Side-chain edits to a minibinder against a MarR family regulator

The starting design is an 87-residue minibinder that sits against a largely helical MarR family transcriptional regulator from Bacillales. All structures and outcomes described here are computed, and none has been measured.

Target sequence: MLKNNTAALIGTIRDSINKLIVSELEANGIEGIVPTHGGILMFLYQKDGLSIKELTQKISRQQPTVTVLIDKLVKLGYVERKKKGRIVELP

Starting design: SLLNGPPKTKADRLLALRQPIYRRIGETPEGKQIKADLKRAHAMGDPNVDVKVKKDGNIITYDVRYKDIHLIVEYEDGKMAMVYVNQ

The two are predicted to dock like this:
């Protein structure tokens, strides 16, 4: 029996919206940023100085994954690591 | 404005660009299909896919969770205003 599968639909939505976001960022000269980076930056906009542990709790990812995402943001100049694992946005 | 107050950091400037980007995406045929698909996913009522719809004034938020997928799409006055995607 052929059915519209809700799980498949959600996967299609995710893939489509990721592709559109990345394409628009590239069109604006922004490379190396994926939607999950944006989520991290939004939380830091609301409250700067969050730790990786606190960010991990907010974005529902494992801490090693959050660390990789933060390292990318540091490399691109969006944030810096402070003492005690605090993440602070750069000017 | 796109943020509370003027942007002060490189990150804030990136975030300010995202709202116009989301608005543009939402106006494409693909973006309109995403909205229709979110509505359909909610209406299907599949107990294995958590699709929550929250209304707060002029803001409607779809919060979708299935296995390792977490997707949040927010519409302000019917226009795509925010997207979170956990990959």
């Amino acid at each position: 029996m052929l059915k519209n599968n809700t799980a498949a639909l959600i996967g299609t939505i995710r893939d489509s919206i990721n592709k559109l976001i990345v394409s628009e960022l590239e069109a604006n000269g922004i490379e190396g940023i994926v939607p999950t980076h944006g989520g991290i930056l939004m939380f830091l906009y609301q409250k700067d100085g969050l730790s990786i542990k606190e960010l991990t709790q907010k974005i529902s990812r494992q801490q090693p994954t959050v660390t990789v995402l933060i390292d990318k943001l540091v490399k691109l100049g969006y944030v810096e690591r402070k003492k005690k694992g605090r993440i602070v946005e750069l000017p | 404005s796109l943020l509370n107050g003027p942007p002060k950091t490189k990150a804030d400037r990136l975030l300010a660009l995202r709202q116009p980007i989301y608005r543009r995406i939402g106006e494409t045929p693909e973006g309109k299909q995403i909205k229709a698909d979110l509505k359909r996913a909610h209406a299907m009522g599949d107990p294995n896919v958590d699709v929550k719809v929250k209304k707060d004034g002029n803001i409607i938020t779809y919060d979708v969770r299935y296995k390792d997928i977490h997707l949040i799409v927010e519409y302000e006055d019917g226009k795509m205003a925010m997207v979170y995607v956990n990959q």

The binder's first helix and the loop before it lie across target I21, I33, L41, Y45 and Y78, reaching E89 and L90. Its second helix and its strands cover the target helix running from T6 to I21, and its tail meets target T36 and R61. Each design edits the parent, the best design so far. Edits always name binder residues.

1. K10E is paired with N86R. K10, in the first helix, rests on target Y78 and hydrogen-bonds to the L76 and L90 backbones, while N86, in the tail, bonds to target S60 and R61. In this variant the predicted interaction is weakened, and the parent stays. E10 only grazes target P91, and R86 lies against target S60 without those bonds. Both sites lose polar contacts, so either edit could be responsible.

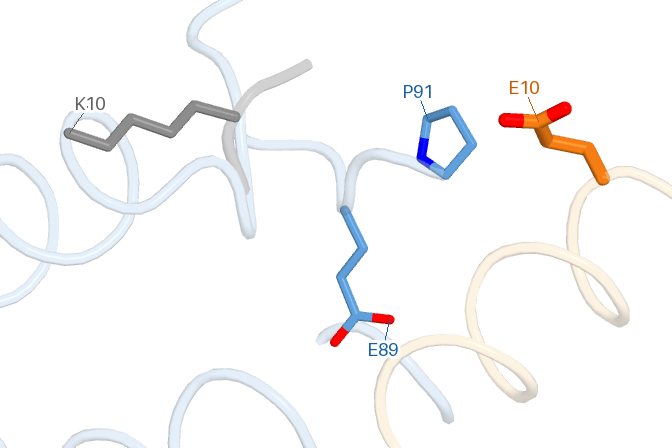
K10E near target E89 and P91, with the old binder laid onto the new pose, the old side chain gray, the new one orange and target residues blue. Only one of the repeated predictions is pictured each time, with dashes for its possible hydrogen bonds; the text goes by what most predictions agree on, which may be fewer bonds.

2. R18F changes a first-helix arginine that touches target G38 and hydrogen-bonds to its backbone. Placed in the parent, it shifts predicted binding strongly in the design's favor and is carried forward. F18 fits against target L25, I33 and G38. This patch is nonpolar, so burying a ring there probably outweighs the lost bond.

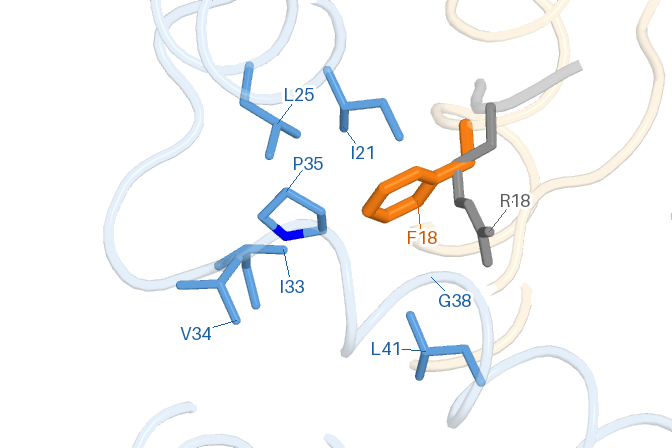
R18F among target I21, L25, I33, V34, P35, G38 and L41.

3. Y66F removes the hydroxyl from a strand residue resting on target A7. Relative to the parent, it hardly alters the predicted association and is not kept. F66 makes the same contact, suggesting that the hydroxyl adds little.

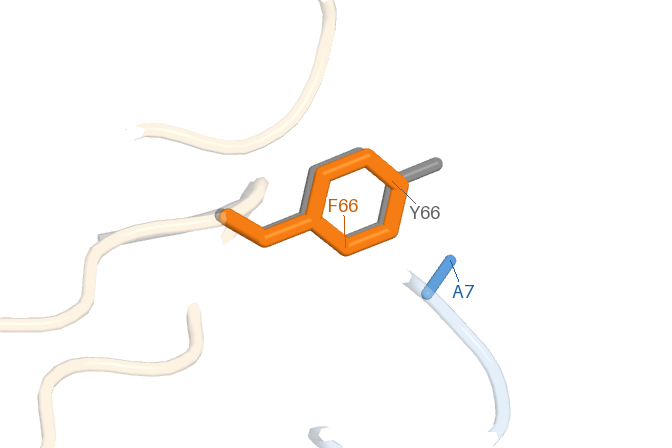
Y66F beside target A7.

4. D12N comes with R40Y. D12, in the first helix, touches target Y45 and lies near the like-charged E89, while R40, in the second, touches target K3 and L9. The pair does essentially nothing to predicted binding, and the parent stays. N12 hydrogen-bonds to target E89, while Y40 retains only the L9 contact. Relief of repulsion may be too small to matter, or may be offset by R40Y.

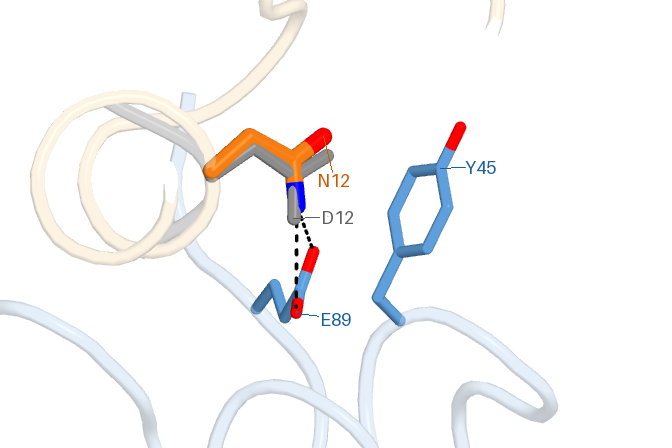
D12N with target Y45 and E89.

5. A11F and I69Y enlarge a first-helix residue touching target E89 and a strand residue touching target I10 and R14. The modelled interaction is preserved, and neither edit is kept. F11 reaches target L41, L44, Y45, Y78 and V79 as well as E89. However, Y69 leaves target I10, and binder N4 and T9 lose their hydrogen bonds to target Y45 and E89. Gains and losses may cancel.

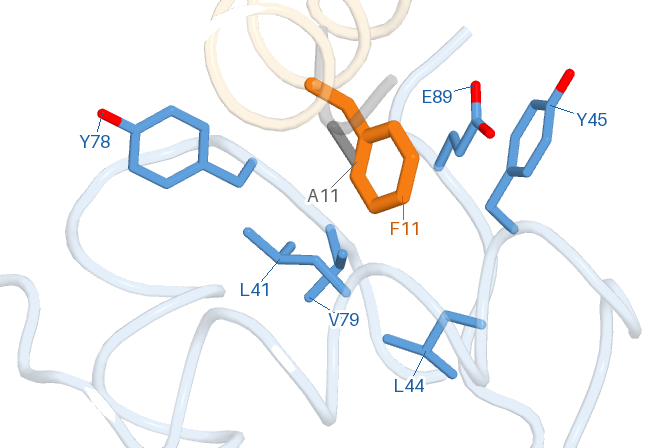
A11F among target L41, L44, Y45, Y78, V79 and E89.

6. V49A shortens a loop residue lying on target T6 and A7. It leaves predicted binding about where it was and is dropped. A49 merely brushes target T6 and I10, but binder D46 gains a hydrogen bond to T6 and binder Y66 reaches I10, perhaps compensating.

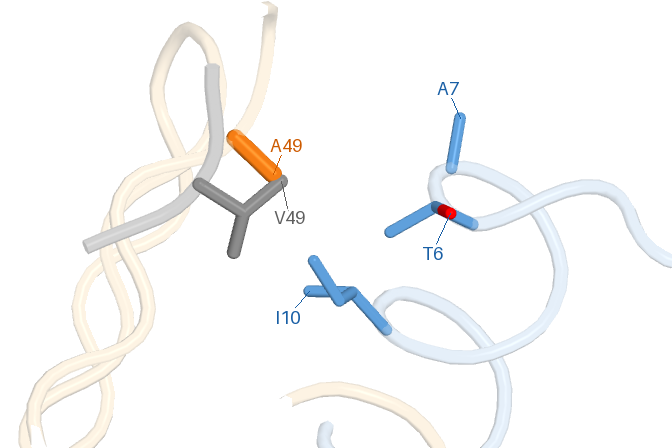
V49A near target T6, A7 and I10.

7. K10L is combined with F18L. K10 touches target Y78 and P91 and pairs with the L90 backbone, while F18 contacts target L25, I33 and G38. Together the edits weaken the predicted association, and the parent stays. L10 retains only the backbone bond, and L18 makes glancing contact with target L25, G38 and L41. Leucine seems to fill neither site well, although the two effects cannot be separated.

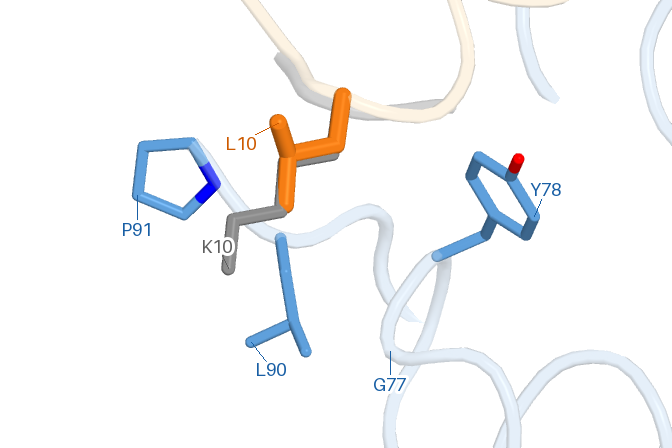
K10L near target G77, Y78, L90 and P91.

8. K10I alone replaces the same lysine, which contacts target Y78, L90 and P91. Its effect is to reduce predicted binding, and it is discarded. I10 still touches target Y78 but loses the backbone bond, and binder L3 and N4 leave target Y45. Lysine's long, flexible chain probably seats this end of the helix better than the shorter replacements tried.

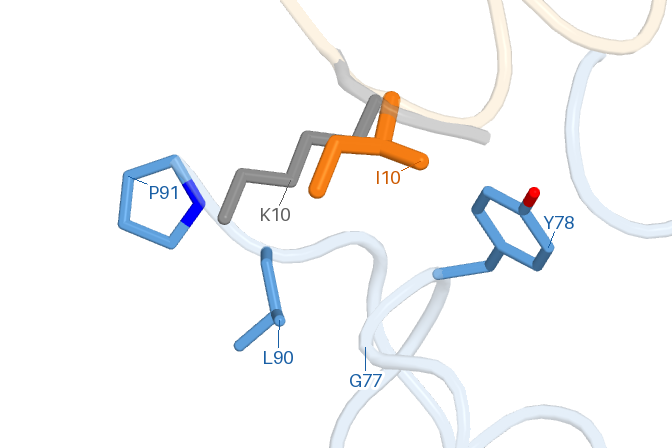
K10I near target G77, Y78, L90 and P91.

9. D12Q and L17K both alter the first helix, where D12 touches target Y45 near the acidic E89 and L17 touches target I30. The predicted interaction is strengthened, and both edits are carried forward. Q12 stays on target Y45 and hydrogen-bonds to E89, K17 stays on target I30, and binder F18 now reaches target L41. Removing repulsion may help, but N12 forms the same bond in design 4 without a gain, so the credit remains with the pair.

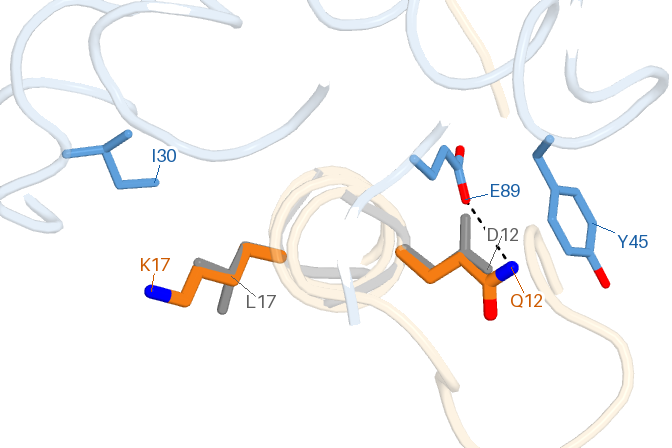
D12Q and L17K with target I30, Y45 and E89.

10. D37Y accompanies I69L. D37, in the second helix, touches target L9 and I13, and I69 touches target I10 and R14. The edits leave predicted binding largely unchanged and are not kept. The pose shifts, with Y37 touching target L9 and hydrogen-bonding to T6, and L69 meeting target A7 and I10. Binder F18 trades target L25 and L41 for I21, so the interface appears rearranged without net benefit.

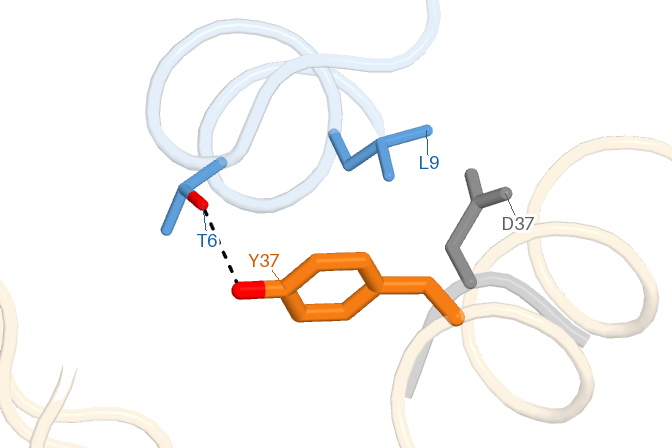
D37Y near target T6 and L9, with the old binder laid onto the new pose.

11. K10I is paired with A11N. K10 contacts target Y78 and the L90 backbone, and A11 touches target E89. Relative to the parent, they greatly weaken the predicted association, and both are dropped. I10 moves onto target E89, while N11 only skims target L44, Y45, D48 and E89. K10I is already unfavorable in design 8, and a polar amide beside nonpolar side chains may add to the cost.

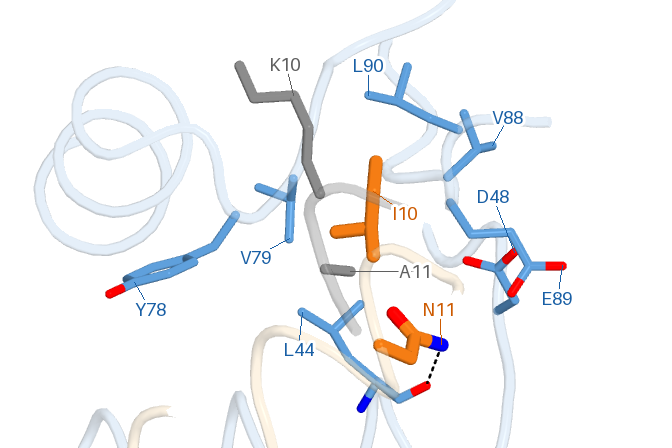
K10I and A11N near target L44, D48, Y78, V79, V88, E89 and L90, with the old binder laid onto the new pose.

12. Y66F is tried in the current parent, where Y66 still rests on target A7. It does essentially nothing to predicted binding and is not kept. The ring holds that contact, so the hydroxyl again appears dispensable.

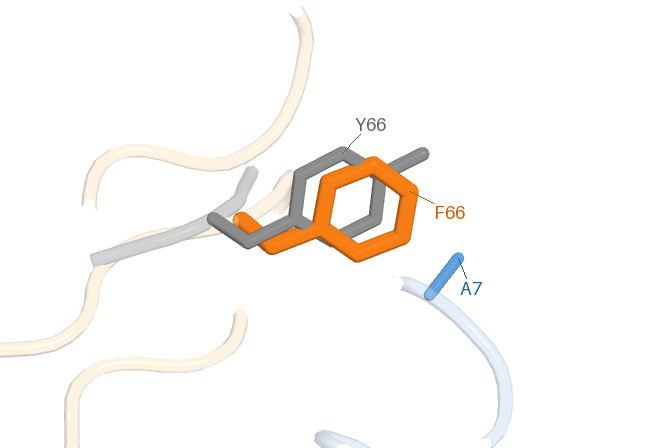
Y66F beside target A7.

13. I25L changes a first-helix residue contacting target L20, I21 and E24. In this variant the predicted interaction is weakened, and the parent stays. Binder L25 retains the first two contacts but loses target E24, and binder M80 leaves target I17. The two side chains are isomers, so the position of the branch probably matters for the fit.

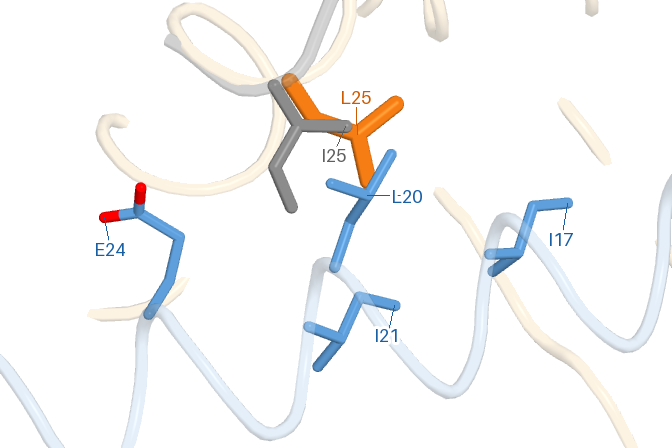
I25L against target I17, L20, I21 and E24.

14. A41L enlarges a second-helix residue that scarcely reaches target T6, L9 and I10. It leaves predicted binding about level and is dropped. Binder L41 settles against target L9 and I10, but binder V49 and M80 lose target A7 and I17. The extra bulk seems to redistribute contact with this helix.

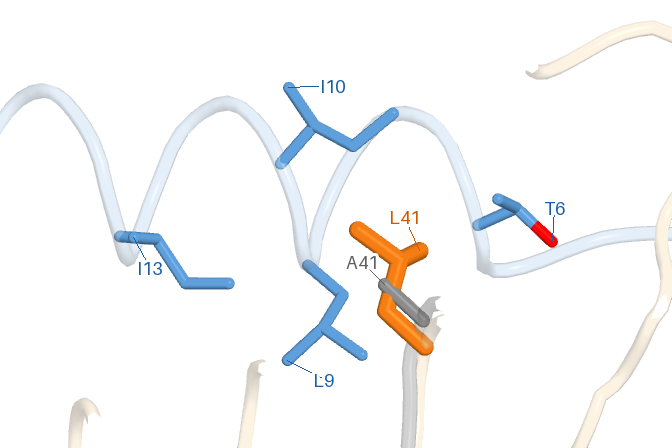
A41L near target T6, L9, I10 and I13.

15. A11K and Y66L replace residues touching target E89 and A7, respectively. They greatly weaken the predicted association, and the parent stays. K11 lies on target Y45 without forming a salt bridge to E89, and L66 touches target A7 and I10. A charge may suit position 11 poorly, but neither edit is isolated. The bonds from binder N4 and T9 also vanish, though design 5 tolerates that loss.

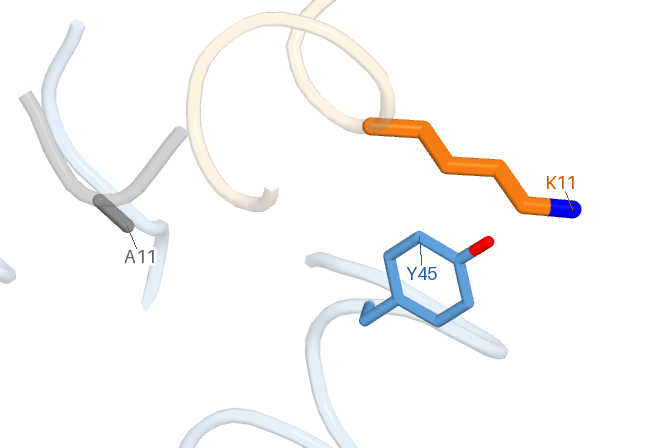
A11K beside target Y45, with the old binder laid onto the new pose.

16. F18R is combined with A41L. F18 contacts target L25, I33, G38 and L41, while A41 sits just off target T6, L9 and I10. The effect is a large reduction in predicted binding, and neither edit is kept. R18 touches only target L25 and I30, while binder L41 behaves as in design 14. Since A41L alone is neutral, replacing the ring with a charge is the likely cause, mirroring design 2.

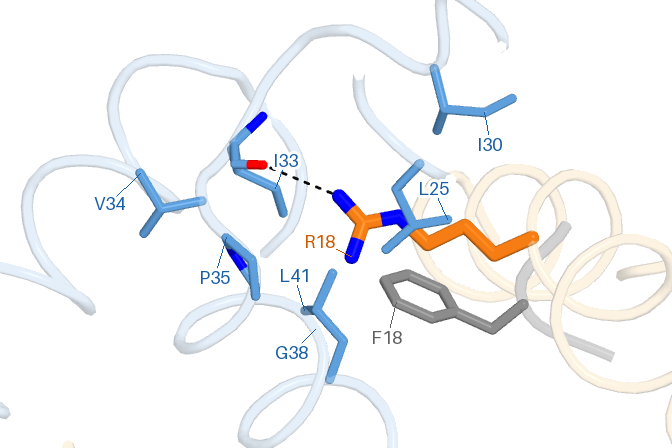
F18R among target L25, I30, I33, V34, P35, G38 and L41.

17. P20E comes with L38I. P20, in the first helix, has no consistent target contact, and L38, in the second, rests on target I13. The predicted interaction is strengthened, and both edits are carried forward. E20 also lacks a lasting contact and I38 stays on target I13, so these contacts do not explain the gain. Replacing proline may regularize the helix, whose L14, F18 and I21 now reach target I30, H37 and L25, respectively. Binder Q12 loses its bond to target E89.

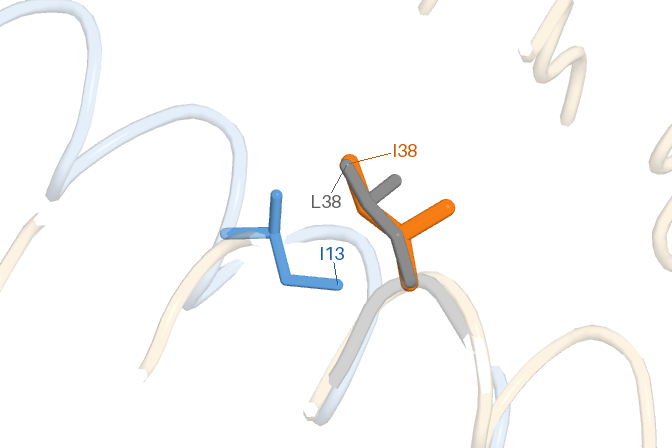
L38I beside target I13.

Design 17 is the best overall, carrying D12Q, L17K, R18F, P20E and L38I. It is predicted to bind far better than the starting design, and its interface is modelled with confidence.

Final design: SLLNGPPKTKAQRLLAKFQEIYRRIGETPEGKQIKADIKRAHAMGDPNVDVKVKKDGNIITYDVRYKDIHLIVEYEDGKMAMVYVNQ

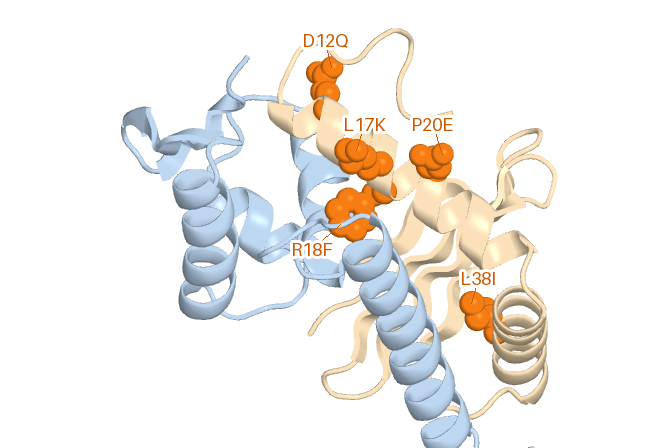
The final complex, with the target pale blue, the binder pale orange and side chains that differ from the start as orange spheres.

The predictions favor a binder whose first helix covers the target's nonpolar patch at L25, I33, G38 and L41. The clearest preference is for phenylalanine over arginine at binder position 18, flanked by nonpolar L14 and L15. They also favor lysine at 10, beside target Y78 and L90, and isoleucine at 25, against target L20, I21 and E24. Glutamine at 12 with lysine at 17, and glutamate at 20 with isoleucine at 38, are supported only as pairs.

Along the target's first helix, binder positions 41, 49 and 66 tolerate modest changes without predicted benefit. The predictions argue against a charge at 18, a shorter side chain at 10 and leucine at 25. Less certainly, they disfavor polar or charged residues at 11, where alanine suffices.